# Changes to a minibinder against a KTSC domain-containing protein

The target was a KTSC domain-containing protein from Terriglobia.

Target sequence: MKWLTLESRMLSAAAYDDSKRILYLRFRNTGHVYRYFDFPAADHQAFLSAQSRGRFFRYYIRDHFRYERMANLHAA

Starting binder: NSGSLSEEERIAQRRFLRSARRFLRDVRRKHRKYAPDDPELKASIRDFARAVENKDLDAAGAYRQGLSYLVGKAEAQ

Predicted structure:
Amino acid sequence: MKWLTLESRMLSAAAYDDSKRILYLRFRNTGHVYRYFDFPAADHQAFLSAQSRGRFFRYYIRDHFRYERMANLHAA
Amino acid sequence: NSGSLSEEERIAQRRFLRSARRFLRDVRRKHRKYAPDDPELKASIRDFARAVENKDLDAAGAYRQGLSYLVGKAEAQ
């Protein structure tokens, strides 16, 4: 699983575990990482291709998947 | 400096701020009801409210995810 640095002002990084279908997102202001379960590979590709990944998150991810916050990570 | 925003950006900003204020009222109500003494939730509400006041939409978006998590956890108890 490889972390991709994002240019989004809301989201600083993303990773995808395709075998487990889990999306990982790091938020820039808090540094917290959330994982989103049962995340389809097609939605991951759409997310990577979105004109605004912050907007994509708000409309298509935020309220659509079970998620949890990962264990404590240093704030970026 | 709202004077530098395009019309489309101003409309989007107003819609965002209206939604954010509604969300803040809901979160404050749930904080009082489910976890009045939770220091992380209290701090997260403050940070979100400050981002909204400053019209910092990206910071507000990031803090909103944390608030949704904390409120959801408190409601489940």

All structures and effects on binding were computed predictions, not measurements.

## D26→S and L57→E

Neither binder D26 (helix 1) nor L57 (helix 3) had a stable target contact. With both changed, predicted binding rose over the starting design, and this became the running best. S26 made no lasting contact, while E57 grazed target M10. Neither change could be credited alone.

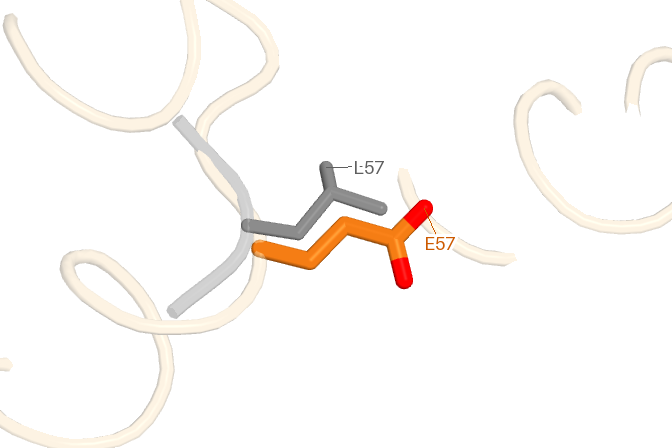
L57→E, with the old side chain gray and the new orange; target residues, blue in close-ups, are too distant to appear here. Only one of the repeated predictions is pictured each time, with dashes for its possible hydrogen bonds; the text goes by what most predictions agree on, which may be fewer bonds.

## E57→Y and R64→S

Binder E57 grazed target M10, and R64, also in helix 3, lay against the similarly charged target R62. All told, the variant was predicted to bind far more weakly than the running best. It could not be placed reliably on the target, and either change may have been responsible.

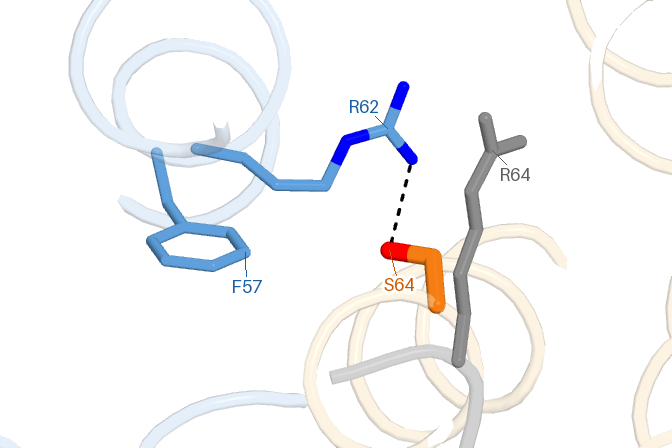
R64→S with target F57 and R62.

## Q65→L

Binder Q65, in helix 3, nestled against target F27, Y34, F57 and Y67 and hydrogen-bonded to Y36 and Y67. Predicted affinity following the change decreased sharply. No dependable complex emerged. Leucine cannot form side-chain hydrogen bonds, so this aromatic site probably needed glutamine's polar tip.

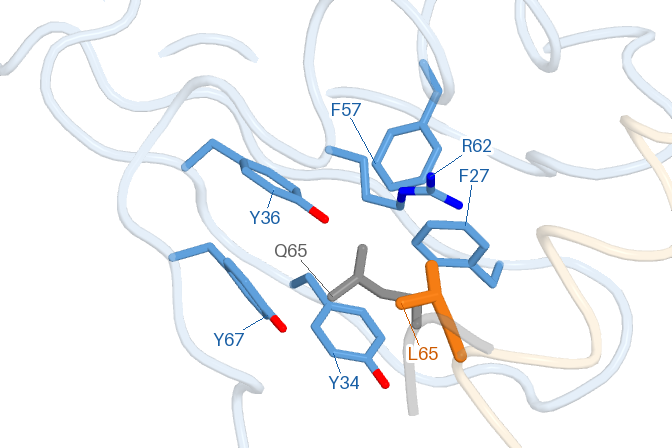
Q65→L with target F27, Y34, Y36, F57, R62 and Y67.

## Y69→I

Binder Y69, in helix 3, rested on target Y34, Y67 and R69, with a backbone hydrogen bond to Y67. Isoleucine here sent predicted binding far below the running best. The binding mode became uncertain, possibly because a short, branched side chain could not cover the same surface as a ring.

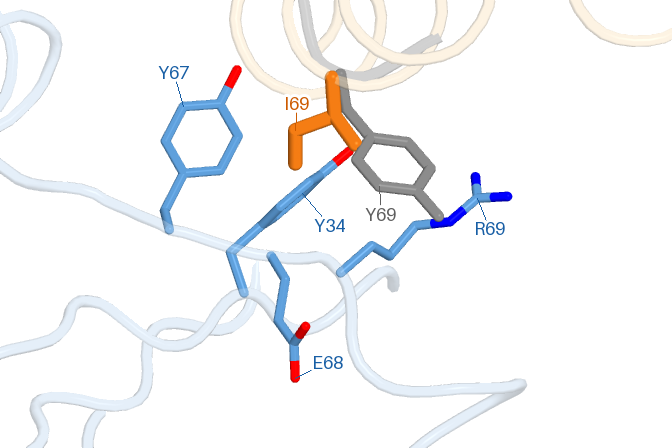
Y69→I laid onto the earlier pose, with target Y34, Y67, E68 and R69.

## E40→D and Y63→L

Binder E40, in helix 2, formed a salt bridge with target R69, and Y63, in helix 3, leaned on target N29 and T30. The variant was predicted to bind much more weakly. It lacked a reliable pose. Shortening the acid or removing the ring could each have contributed.

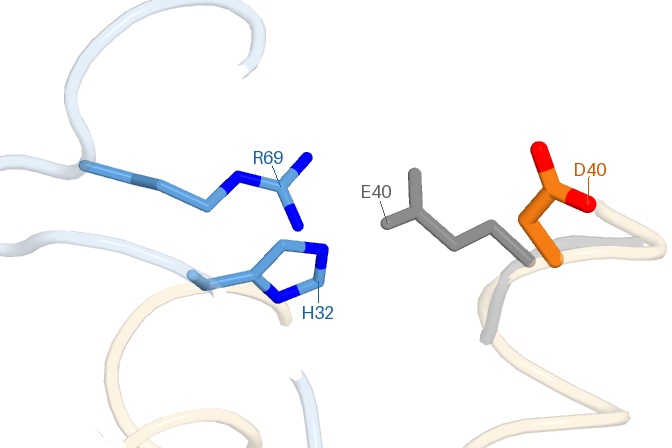
E40→D laid onto the earlier pose, with target H32 and R69.

## R64→H

Binder R64 pressed its positive charge close to target R62. Predicted affinity increased with histidine, and the design became the running best. H64 stayed against R62 and hydrogen-bonded to it. A mostly neutral ring likely relieved the repulsion while preserving contact.

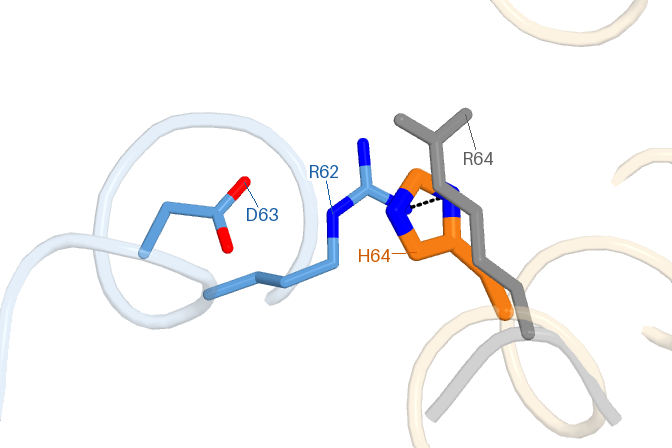
R64→H with target R62 and D63.

## E57→D and S68→P

Binder E57 lightly contacted target M10 and R58, and S68, in helix 3, brushed target Y67. Together, the changes took predicted binding far below the running best. No trustworthy pose was found. Proline may have distorted the helix, although the shorter acid was not tested separately.

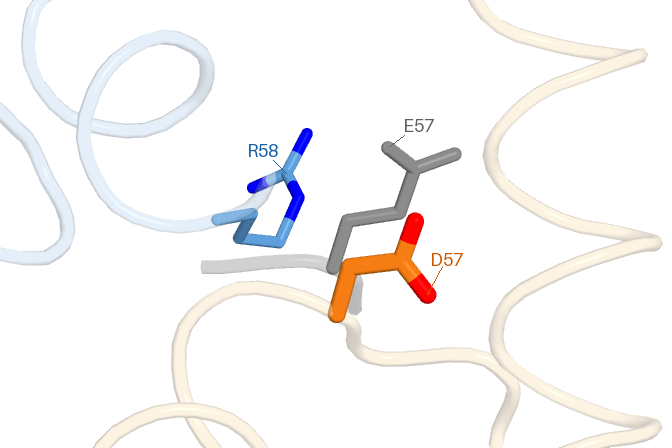
E57→D with target R58.

## G66→D

Binder G66, in helix 3, only skimmed target Y34. The aspartate variant was predicted to bind more strongly and became the running best. D66 lay against target H32, hydrogen-bonded to H32 and Y34, and formed a salt bridge with R69. Filling this polar space apparently outweighed the loss of binder Q65's hydrogen bond to target Y67.

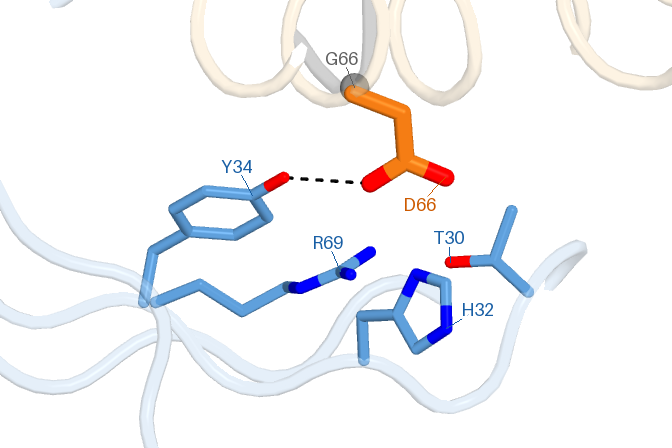
G66→D with target T30, H32, Y34 and R69.

## A62→K

Binder A62, in helix 3, sat against target F27. With lysine, predicted affinity decreased greatly. K62 contacted target R9 and N29, with a backbone hydrogen bond to N29, but put positive charge beside R9. The binder lost the D56 salt bridge and D58 packing with target R9, and the E57 salt bridge with target R58. Repulsion and bulk probably disrupted this patch.

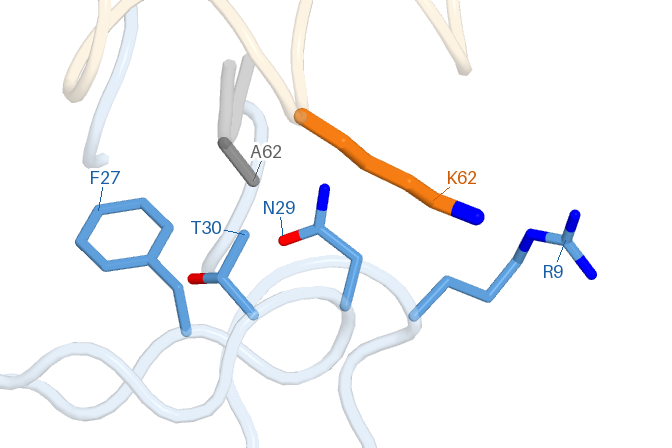
A62→K with target R9, F27, N29 and T30.

## S68→F

Binder S68 made a backbone hydrogen bond to target Y67. Phenylalanine brought predicted binding down relative to the running best. F68 met target R62 and D63 but lacked that bond, suggesting that a large hydrophobic ring suited this charged edge poorly.

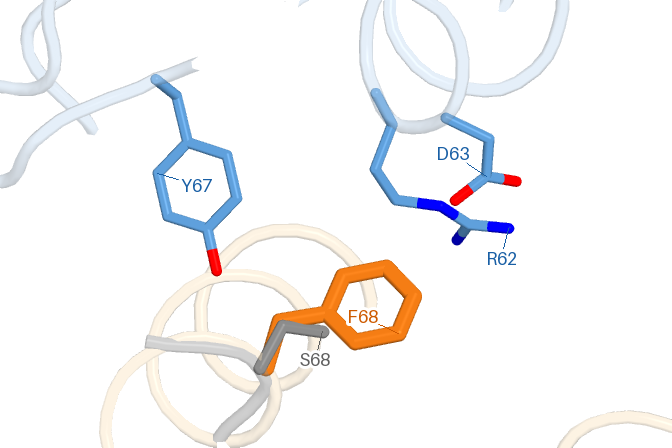
S68→F with target R62, D63 and Y67.

## D66→H

Binder D66 engaged target H32, Y34 and R69. Overall, the histidine variant was predicted to bind more weakly. H66 kept the H32 packing and Y34 hydrogen bond, and binder Y63 gained contact with target N29. Losing the R69 salt bridge and H32 hydrogen bond likely mattered more.

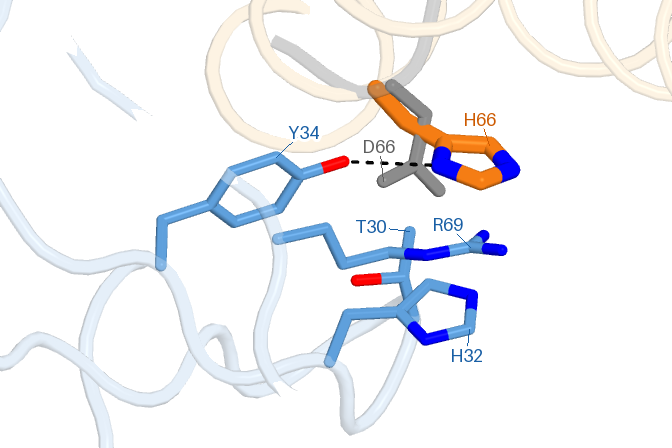
D66→H with target T30, H32, Y34 and R69.

## E40→N and Q65→W

Binder E40 paired with target R69, while Q65 occupied the aromatic site and hydrogen-bonded to target Y36. Predicted affinity after both changes decreased steeply. The complex could not be modelled with confidence. The lost charge, tryptophan's bulk, or both may have been the cause.

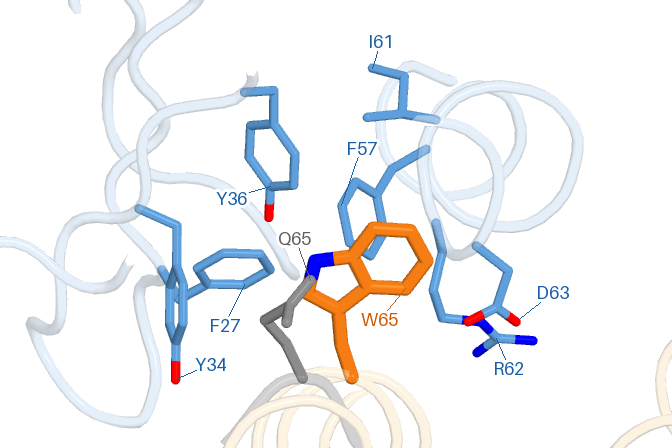
Q65→W laid onto the earlier pose, with target F27, Y34, Y36, F57, I61, R62 and D63.

## L70→K

Binder L70, in helix 3, had marginal contact with target R69. Lysine lowered predicted binding against the running best. K70 brought positive charge near R69, and repulsion probably outweighed new contacts of binder Y63 with target N29 and binder D66 with target T30.

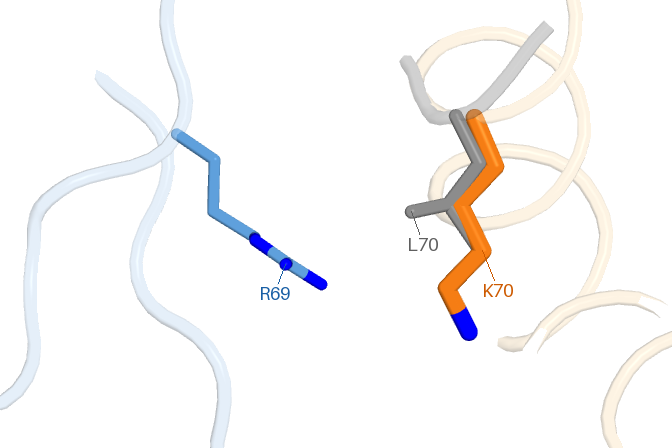
L70→K with target R69.

## Y63→A

Binder Y63 lay against target T30. The alanine variant was expected to bind more weakly. A63 had no persistent target contact, suggesting that the larger side chain usefully covered this target loop.

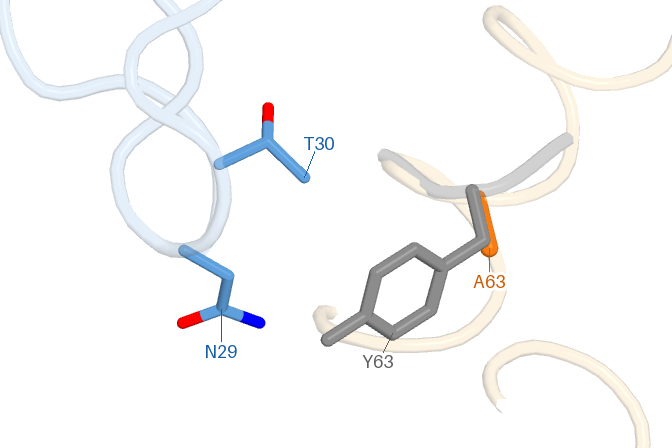
Y63→A with target N29 and T30.

## D66→N

Binder D66 was salt-bridged to target R69 and hydrogen-bonded to H32 and Y34. With its neutral counterpart, predicted affinity decreased. N66 hydrogen-bonded to Y34 and R69 but lost the salt bridge and H32 contacts, while binder A62 and Y63 gained contact with target N29. As with histidine, the result pointed to a need for negative charge.

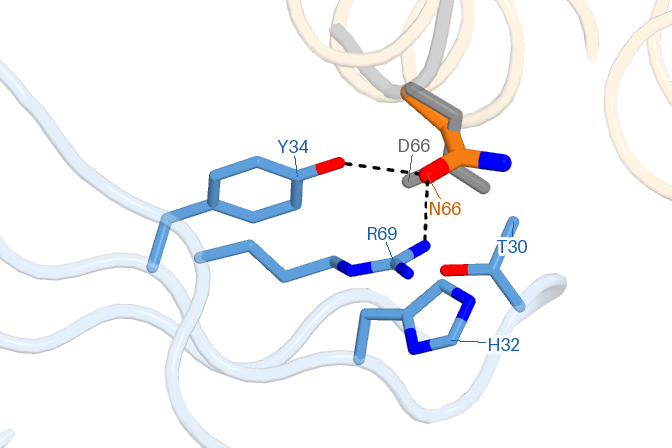
D66→N with target T30, H32, Y34 and R69.

## R15→A and H64→E

Binder R15, in helix 1, had no consistent target contact, while H64 touched and hydrogen-bonded to target R62. The pair drove predicted binding far below the running best. The binder adopted a different pose, with A15 still making no stable contact and E64 lying against and hydrogen-bonding to target T30, H32 and Y34. The acid thus did not pair with R62, but the two changes' effects could not be separated.

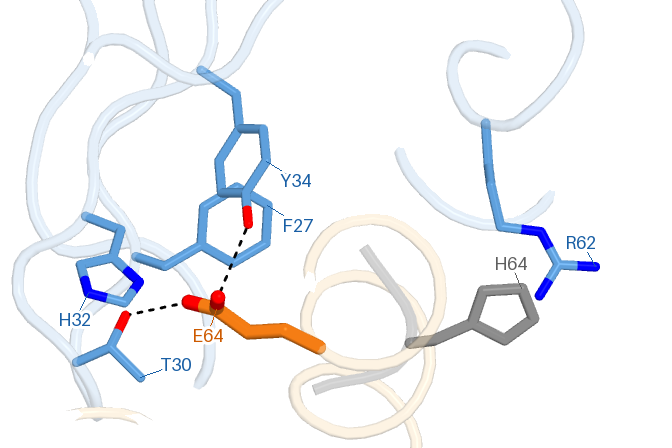
H64→E with target F27, T30, H32, Y34 and R62.

## D56→M

Binder D56, in the loop before helix 3, formed a salt bridge with target R9. The methionine variant was predicted to bind about as well as the running best, and was not carried forward. M56 made no lasting contact. The bridge seemed dispensable, perhaps because binder D58 also paired with R9.

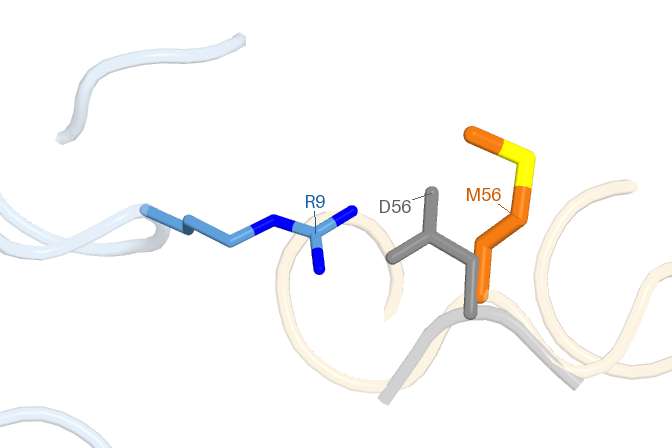
D56→M with target R9.

## S68→Y and Y69→F

Binder S68 and Y69 made backbone hydrogen bonds to target Y67, and Y69 rested on target Y34, Y67 and R69. Predicted affinity following both changes decreased greatly. F69 retained those contacts, and Y68 kept its backbone bond, met target R62 and D63, and hydrogen-bonded to D63. The contacts did not explain the drop, although S68→F had also been unfavorable.

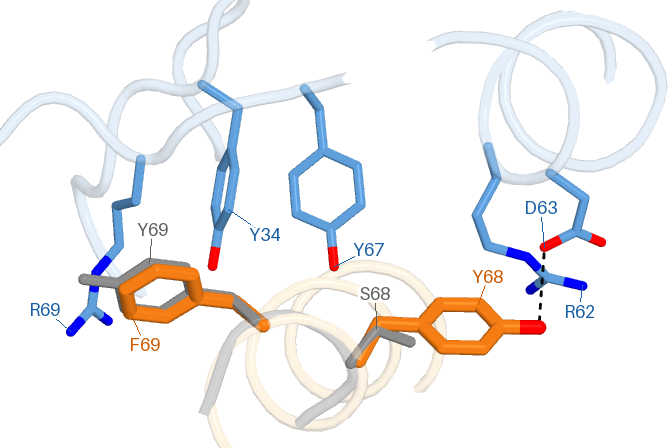
S68→Y and Y69→F with target Y34, R62, D63, Y67 and R69.

## The final design

The best design overall carried D26→S, L57→E, R64→H and G66→D. It had a confidently modelled interface and was predicted to bind far better than the starting design.

Final binder: NSGSLSEEERIAQRRFLRSARRFLRSVRRKHRKYAPDDPELKASIRDFARAVENKDEDAAGAYHQDLSYLVGKAEAQ

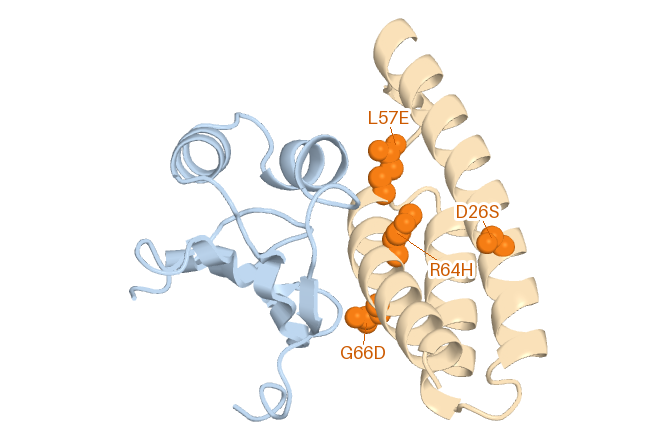
The final complex, with the target pale blue, the binder pale orange and the changed side chains as orange spheres.

## What the predictions favor

Binder helix 3 carried most of the interface. At its core, the predictions favored glutamine at 65, for packing among the target's aromatics and hydrogen bonding to Y36, and tyrosine at 69, against target Y34, Y67 and R69. Aspartate at 66 complemented target H32, Y34 and R69 better than glycine, histidine or asparagine.

Around this core, they favored histidine at binder position 64 beside target R62, tyrosine at 63 over target T30, and small residues at 62 and 68. Binder acids E40, E57 and D58 paired with target R69, R58 and R9, respectively, although their individual contributions were not isolated. Binder D56 appeared replaceable.

The predictions disfavored positive charge at binder positions 62, 64 and 70, each beside a target arginine, as well as aliphatic replacements at 65 or 69 and a bulky ring at 68.